User: Which surface does this minibinder cover? The target is a bacterial protein containing a type IV restriction endonuclease Mrr domain.

Target sequence: MVYKHNQLSKAGMFEIDKLTGDDFEKYLAILFEKLGYKVQIVGSHKGDYGTDLIIEKQGVRTAVQAKCWHNPVGIKSIQEVYGSLHIYNSTKALVVTNNYFTHQAKLLAETNNVELWDRDLLAKTILSTTV

Starting binder: MVIEMTLEEYVKYQMENPNEPIIFLDKEDDDYVYVKLKGEKKARISKEDYLKSTEILEKWEASQ

Structure prediction before any mutation:
Amino acid sequence: MVYKHNQLSKAGMFEIDKLTGDDFEKYLAILFEKLGYKVQIVGSHKGDYGTDLIIEKQGVRTAVQAKCWHNPVGIKSIQEVYGSLHIYNSTKALVVTNNYFTHQAKLLAETNNVELWDRDLLAKTILSTTV
Amino acid sequence: MVIEMTLEEYVKYQMENPNEPIIFLDKEDDDYVYVKLKGEKKARISKEDYLKSTEILEKWEASQ
């Protein structure tokens, strides 16, 4: 069971790696809905407002930035999502990637209470919704 | 007291203090981003310079 589970997780992430940014956002919207969130896709413009999705559960609004990248996600993404919180009336920030975060990004996010979903957490979360 | 930082000062601070990241302050402002630095010092940077700083800091981070 563990062996098959890990193989399915890796295969699923390889398919995620092939998505465009827009398709990754749509995929995440479906995933968050399965997790019980109300989801709004804000826009496909990178850099305009620093937020790709707004998710809401139990009255808490989270601004989400989605990064489907070949390289680790750095501090810029943390800065962007935080800078957009007021625009979207959100009290929480989340960055989700199919990759990993740099050390500096993790430190900045921890200091400023920005939630991070790296490749491993994303894969685990996807598996939790497919059973 | 809130000091105003230039783009150069803001970038230099972060490059010199990589293990003491800035703390974003929850202050709604159309023109400025407000931050807390080490030593409980409060500062602000224009949103224009803040956005420019993100590109400079990204390149610096990648070079580390």

Reply: It covers a mostly helical patch with adjoining loops, using a loop and a helix of its own. All structures and binding effects here are computed, and none is measured. Each trial is compared with the reference, the best design so far. Replacements are always in the binder, and the residues they touch are the target's.

User: What does Glu28Asn do in the first trial? That loop glutamate rests against His86.

Reply: The modelled interface deteriorates, and no reliable pose emerges. Asparagine is shorter and uncharged, but the contacts do not establish why that matters here. The starting design remains the reference.

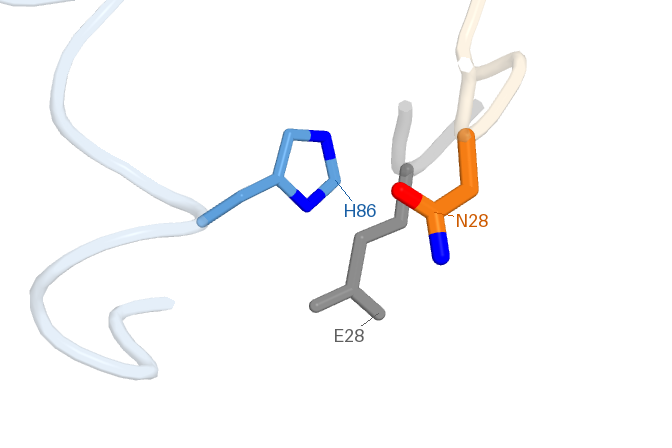
Glu28Asn beside target His86, with the old side chain gray, the new one orange and target residues blue. Dashes in these pictures mark polar contacts in a single prediction; the description keeps to bonds found in a majority of the models.

User: What about Phe24Tyr, Leu25Phe and Glu55Tyr together? In the loop, Phe24 lies against Gln79, Tyr82 and Asn112, with a backbone hydrogen bond to Asn112, while Leu25 grazes Tyr82. Helical Glu55 forms a salt bridge with Lys76.

Reply: Predicted affinity falls sharply, and the binder's placement becomes uncertain. Loop crowding or the lost charge pair could be responsible, but this trial cannot separate them.

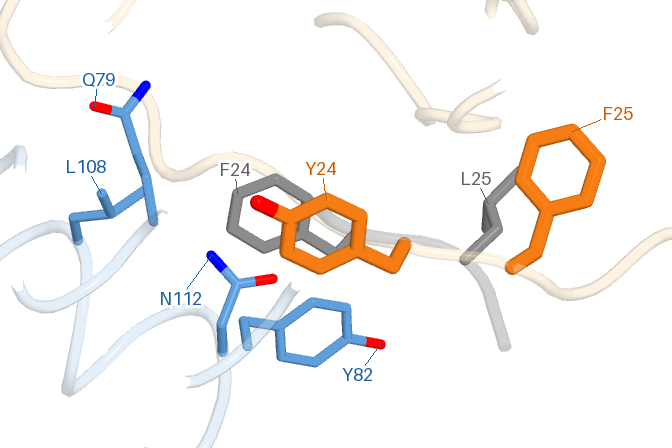
Phe24Tyr and Leu25Phe, laid onto the reference pose, near target Gln79, Tyr82, Leu108 and Asn112.

User: And Gln14Met, Ile22Val and Val35Ile? Gln14, in the first helix, brushes Gln79. Ile22 hydrogen-bonds to Asn112 through its backbone, and Val35, in a strand, has no lasting target contact.

Reply: The modelled interface improves, and all three enter the reference. Met14 lightly touches Ile75, Val22 keeps the backbone bond, and Ile35 stays out of contact. Binder Tyr10 gains a hydrogen bond to Gln79, and Phe24 now packs against Leu108. The binder may sit more snugly, though no single replacement can take the credit.

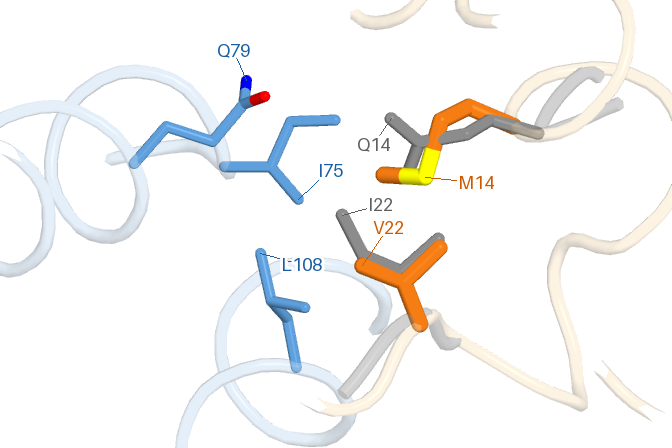
Ile22Val and Gln14Met with target Ile75, Gln79 and Leu108.

User: What happens with Glu61Lys? Glu61, late in the second helix, nestles against Gly74, Ile75 and Thr102, hydrogen-bonding to Thr102 and the Ile75 backbone.

Reply: The binder is predicted to bind much more weakly, with no dependable pose. A carboxylate can accept hydrogen bonds from a backbone NH and a threonine hydroxyl. Lysine's charged amine cannot, which probably explains the loss.

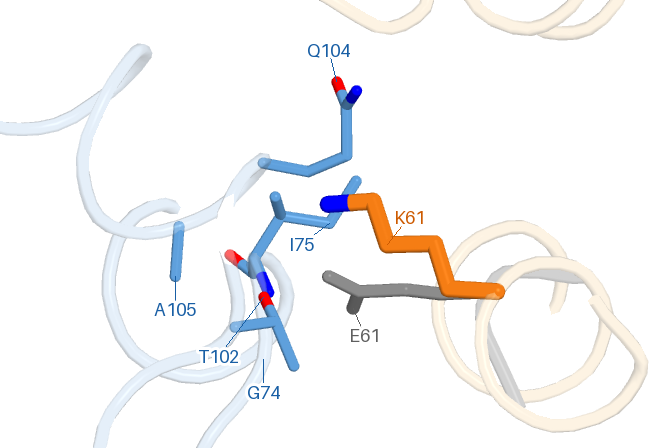
Glu61Lys, laid onto the reference pose, near target Gly74, Ile75, Thr102 and Gln104.

User: Suppose Glu61Arg replaces that same glutamate, alongside Leu57Asn? Leu57, a turn earlier, packs against Ile75.

Reply: The modelled interaction gets far weaker, and the pose is unresolved. Arginine is also a poor acceptor, and asparagine offers Ile75 a polar neighbor, so either could contribute.

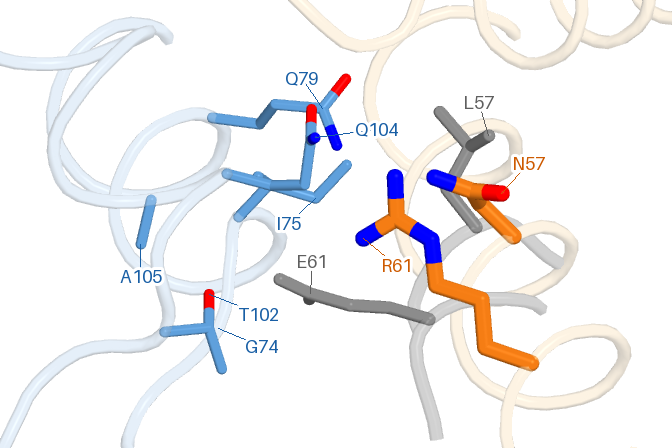
Glu61Arg and Leu57Asn, laid onto the reference pose, near target Ile75, Gln79 and Thr102.

User: How about Asp26Leu, Val33Thr and Glu61Gly? Loop residue Asp26 skims Tyr82 and His86, strand residue Val33 skims Tyr82, and Glu61 bonds to Ile75 and Thr102.

Reply: This set is expected to hurt badly, leaving no trustworthy pose. Glycine removes the hydrogen-bonding side chain and may loosen the helix, though its share of the loss is unknown.

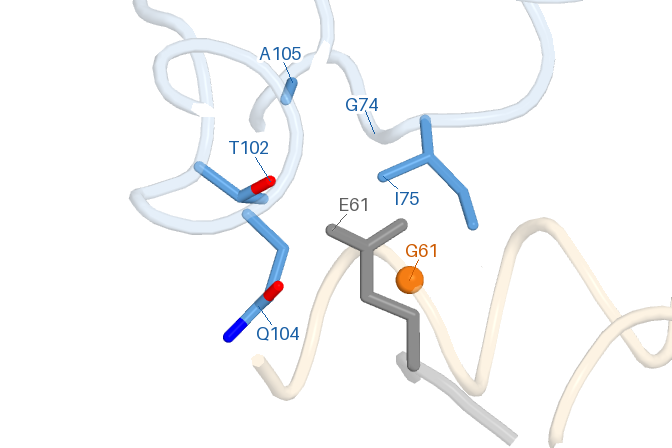
Glu61Gly near target Gly74, Ile75, Thr102 and Gln104.

User: What does Phe24Val do alone? The ring now sits against Tyr82, Leu108 and Asn112.

Reply: Predicted affinity drops steeply, and the model cannot place the binder with confidence. Valine is hydrophobic but probably too short to span those residues.

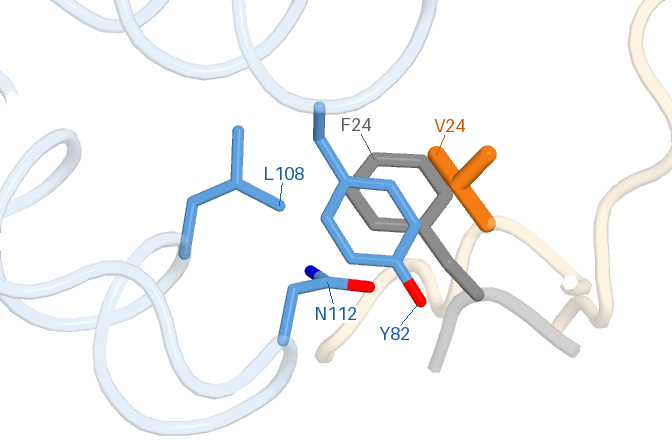
Phe24Val with target Tyr82, Leu108 and Asn112.

User: And Glu55Arg, at the salt bridge with Lys76?

Reply: The modelled interface deteriorates greatly. Arg55 makes no steady contact with the target. Reversing the charge removes the attraction to Lys76 and may add repulsion.

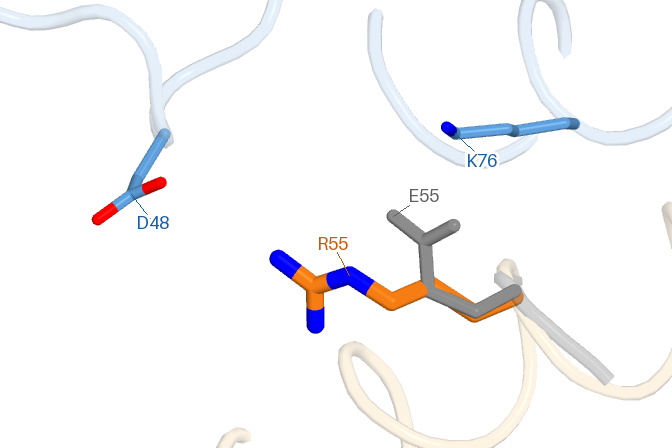
Glu55Arg with target Asp48 and Lys76.

User: What comes of Val22Asn, Lys27Tyr and Glu61Ile? Val22 has its backbone bond to Asn112, Lys27 brushes His86 from the loop, and Glu61 bonds to Ile75 and Thr102.

Reply: Much weaker binding is predicted, without a credible pose. Isoleucine's side chain cannot hydrogen-bond, a plausible cause, although the loop replacements may also matter.

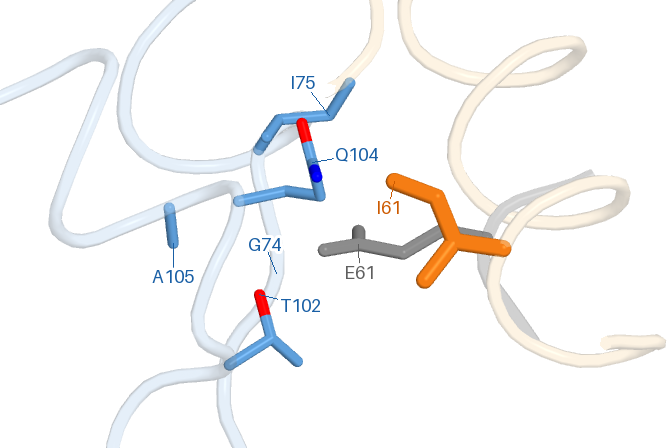
Glu61Ile, laid onto the reference pose, near target Gly74, Ile75 and Thr102.

User: Then Leu57Met with Glu61Leu? Both original residues touch Ile75, Leu57 by packing and Glu61 also by a hydrogen bond.

Reply: The modelled interaction weakens severely, and no firm pose appears. Methionine keeps position 57 hydrophobic, so losing the carboxylate is the likelier cause, though it is not isolated here.

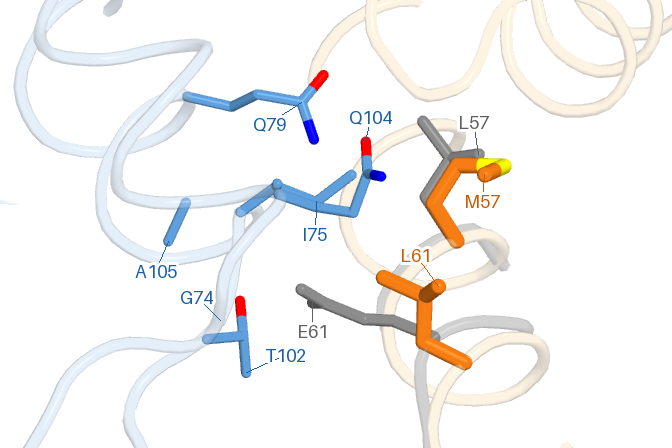
Glu61Leu and Leu57Met, laid onto the reference pose, near target Ile75, Gln79 and Thr102.

User: What about Asn19Ser, Phe24Leu and Asp26Val in the loop? Asn19 grazes His103 and Leu107, Phe24 packs against Tyr82, Leu108 and Asn112, and Asp26 grazes Tyr82 and His86.

Reply: Predicted affinity falls a long way, and the pose is in doubt. Leucine may cover too little of the ring's site, but the accompanying replacements cloud that reading.

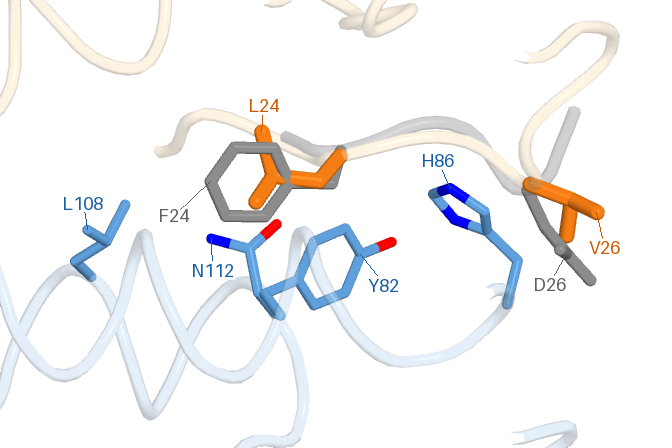
Phe24Leu and Asp26Val with target Tyr82, His86, Leu108 and Asn112.

User: And Val22Gly with Phe24Lys? Both original residues make backbone bonds to Asn112, and Phe24 adds its ring packing.

Reply: The pair is expected to hurt. Gly22 loses steady contact, and Lys24 lies against Thr111. Binder Leu25 takes over the packing against Tyr82 and Asn112 and the backbone bond to Asn112, while Pro21 leaves Leu107, Leu108 and Thr111. The loop appears to slip along the surface, perhaps compensating in part.

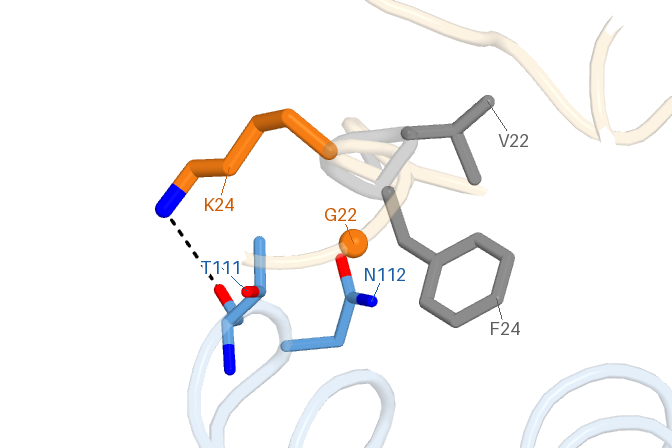
Phe24Lys and Val22Gly near target Thr111 and Asn112, with the old binder laid onto the new pose.

User: How do Phe24Leu, Val33Phe and Leu57Met fare? Phe24 and, faintly, Val33 touch Tyr82, while Leu57 meets Ile75.

Reply: The modelled interface deteriorates heavily, with no convincing placement. A ring at position 33 apparently cannot make up for the one removed at 24, although any of the three could contribute.

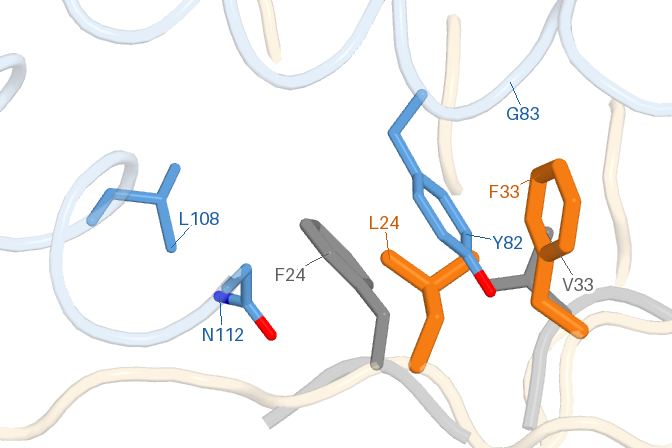
Phe24Leu and Val33Phe, laid onto the reference pose, near target Tyr82, Gly83, Leu108 and Asn112.

User: What does Thr54Gly do? This threonine in the second helix presses against Lys76 and Gln79.

Reply: The binder is predicted to bind much more tightly, and this becomes the reference. Gly54 itself hardly touches either residue, but the binder gains hydrogen bonds to Gln79 from Ser53 and the Tyr50 backbone, and Trp60 packs against Gln104. Glycine usually destabilizes helices, yet here removing the side chain probably lets the helix settle closer.

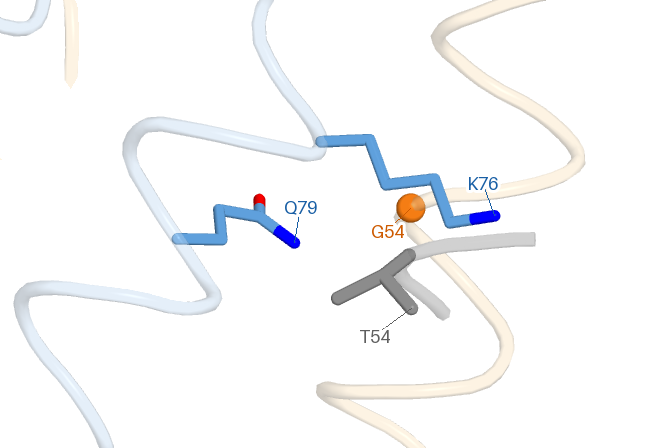
Thr54Gly with target Lys76 and Gln79.

User: Next, Pro21Glu and Val22Leu? Pro21 lies against Leu107, Leu108 and Thr111, and Val22 has its backbone bond to Asn112.

Reply: Predicted affinity is far lower. Glu21 retains only Thr111, while Leu22 keeps the bond and reaches Leu108. Binder Asn19 gains a hydrogen bond to His103, but Glu28 leaves His86 and Glu61 leaves Gln104. A charged residue probably suits the leucine patch less than a rigid, nonpolar proline, though Leu22 may share the blame.

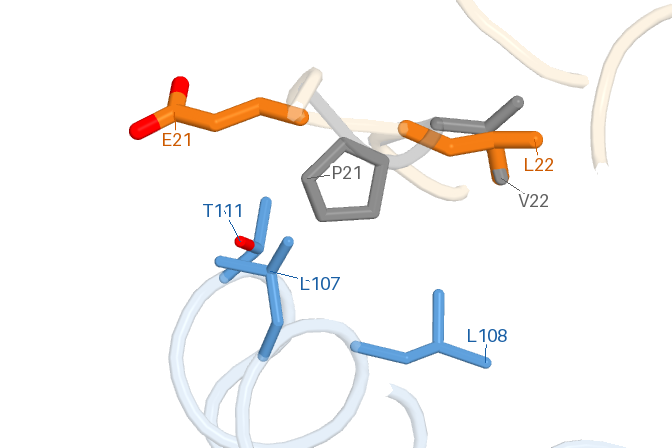
Val22Leu and Pro21Glu with target Leu107, Leu108 and Thr111.

User: What about Phe24Met, where the ring meets Tyr82, Leu108 and Asn112?

Reply: The modelled interaction gets weaker. Met24 keeps those contacts and adds a backbone bond to Tyr82, while binder Glu28 loses His86. Methionine seems to have the reach that valine lacks, but may fill the site less well than a flat ring.

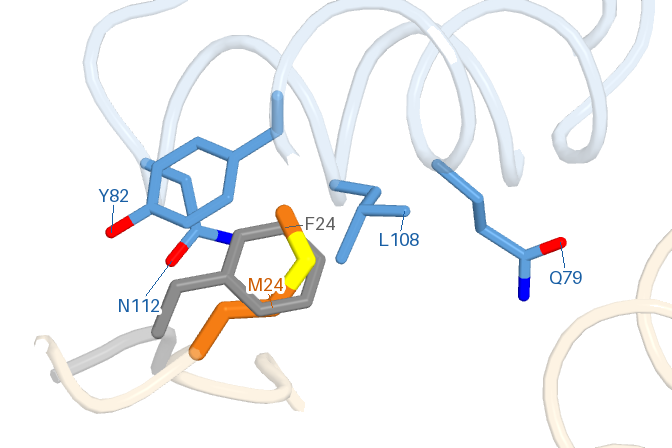
Phe24Met with target Gln79, Tyr82, Leu108 and Asn112.

User: And Leu25Ile with Glu28Asn? Leu25 grazes Tyr82, and Glu28 rests against His86.

Reply: Predicted affinity rises, and both join the reference. Ile25 makes a backbone hydrogen bond to Tyr82, and Asn28 still packs against His86. Isoleucine's branching may hold the loop in a suitable shape. Glu28Asn alone was unfavorable in the starting design, so context seems to matter, but neither replacement is isolated on this reference.

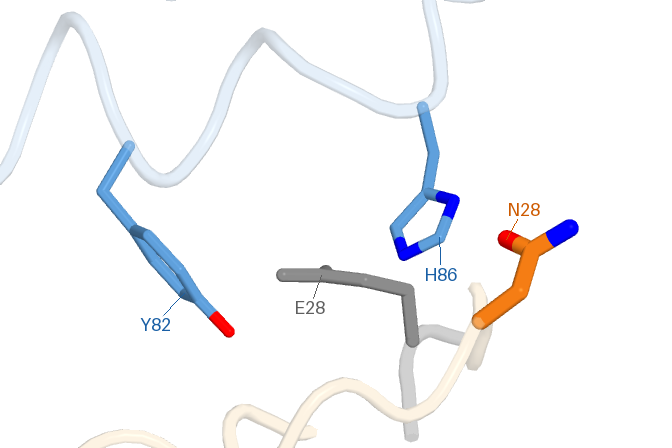
Glu28Asn with target Tyr82 and His86.

User: What happens with Leu51Lys? Leu51, in the second helix, packs against Tyr49.

Reply: Predicted affinity is essentially unchanged, so the reference keeps leucine. Lys51 has no lasting contact and Ile25 loses its bond to Tyr82, while binder Glu58 gains packing against Lys76. These shifts may offset one another, or the Tyr49 contact may contribute little.

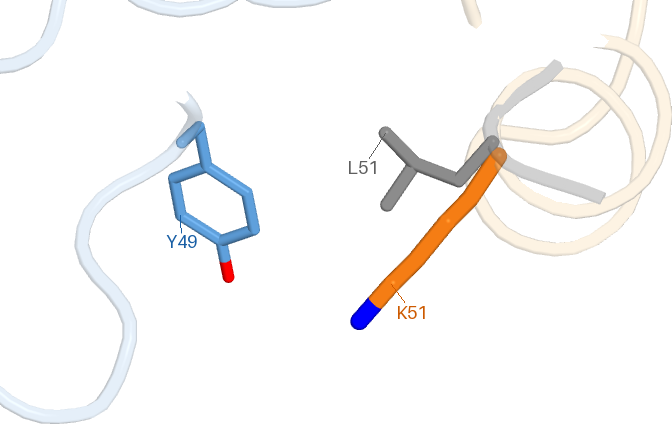
Leu51Lys with target Tyr49.

User: And Glu58Met? In the reference, that helical glutamate only brushes Trp69 and Lys76.

Reply: It is expected to hurt substantially, and the pose becomes unreliable. Such light contacts do not explain the loss, though attraction to Lys76 may act without close packing.

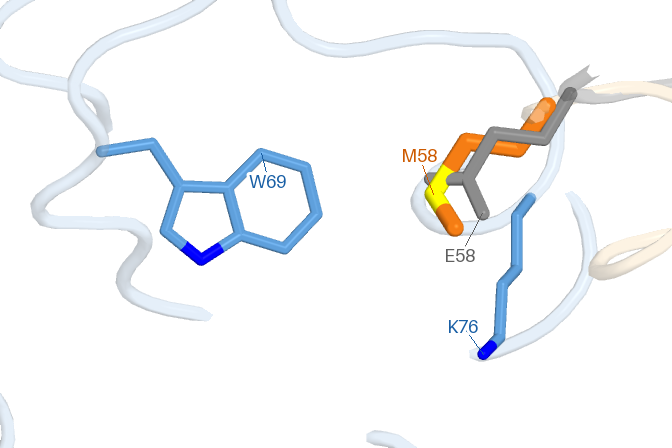
Glu58Met with target Trp69 and Lys76.

User: Which design comes out best overall?

Reply: The one carrying Gln14Met, Ile22Val, Leu25Ile, Glu28Asn, Val35Ile and Thr54Gly. It is predicted to bind much more tightly than the start, with a confidently modelled interface.

Final binder: MVIEMTLEEYVKYMMENPNEPVIFIDKNDDDYVYIKLKGEKKARISKEDYLKSGEILEKWEASQ

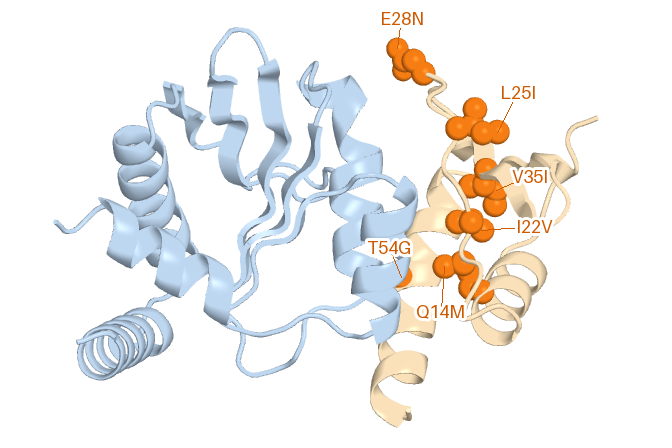
The final complex, with the target pale blue, the binder pale orange and side chains that differ from the start as orange spheres.

User: So what does this target want from a binder?

Reply: Along the binder's second helix, the predictions favor glutamate at 61 to hydrogen-bond with Thr102 and the Ile75 backbone, and acidic residues at 55 and 58 near Lys76. They favor glycine at 54, apparently making room for Tyr50 and Ser53 to engage Gln79. The best design also covers Ile75 with hydrophobic Met14 and Leu57.

In the binder's loop, they favor phenylalanine at 24 against Tyr82, Leu108 and Asn112. The best design pairs it with Pro21 on the leucine patch and backbone bonds from positions 22 and 24 to Asn112 and from 25 to Tyr82. Position 51 looks more tolerant. The predictions argue against positive charge at 55 or 61, removing the carboxylate at 58 or 61, and trading the ring at 24 for a smaller or more flexible side chain.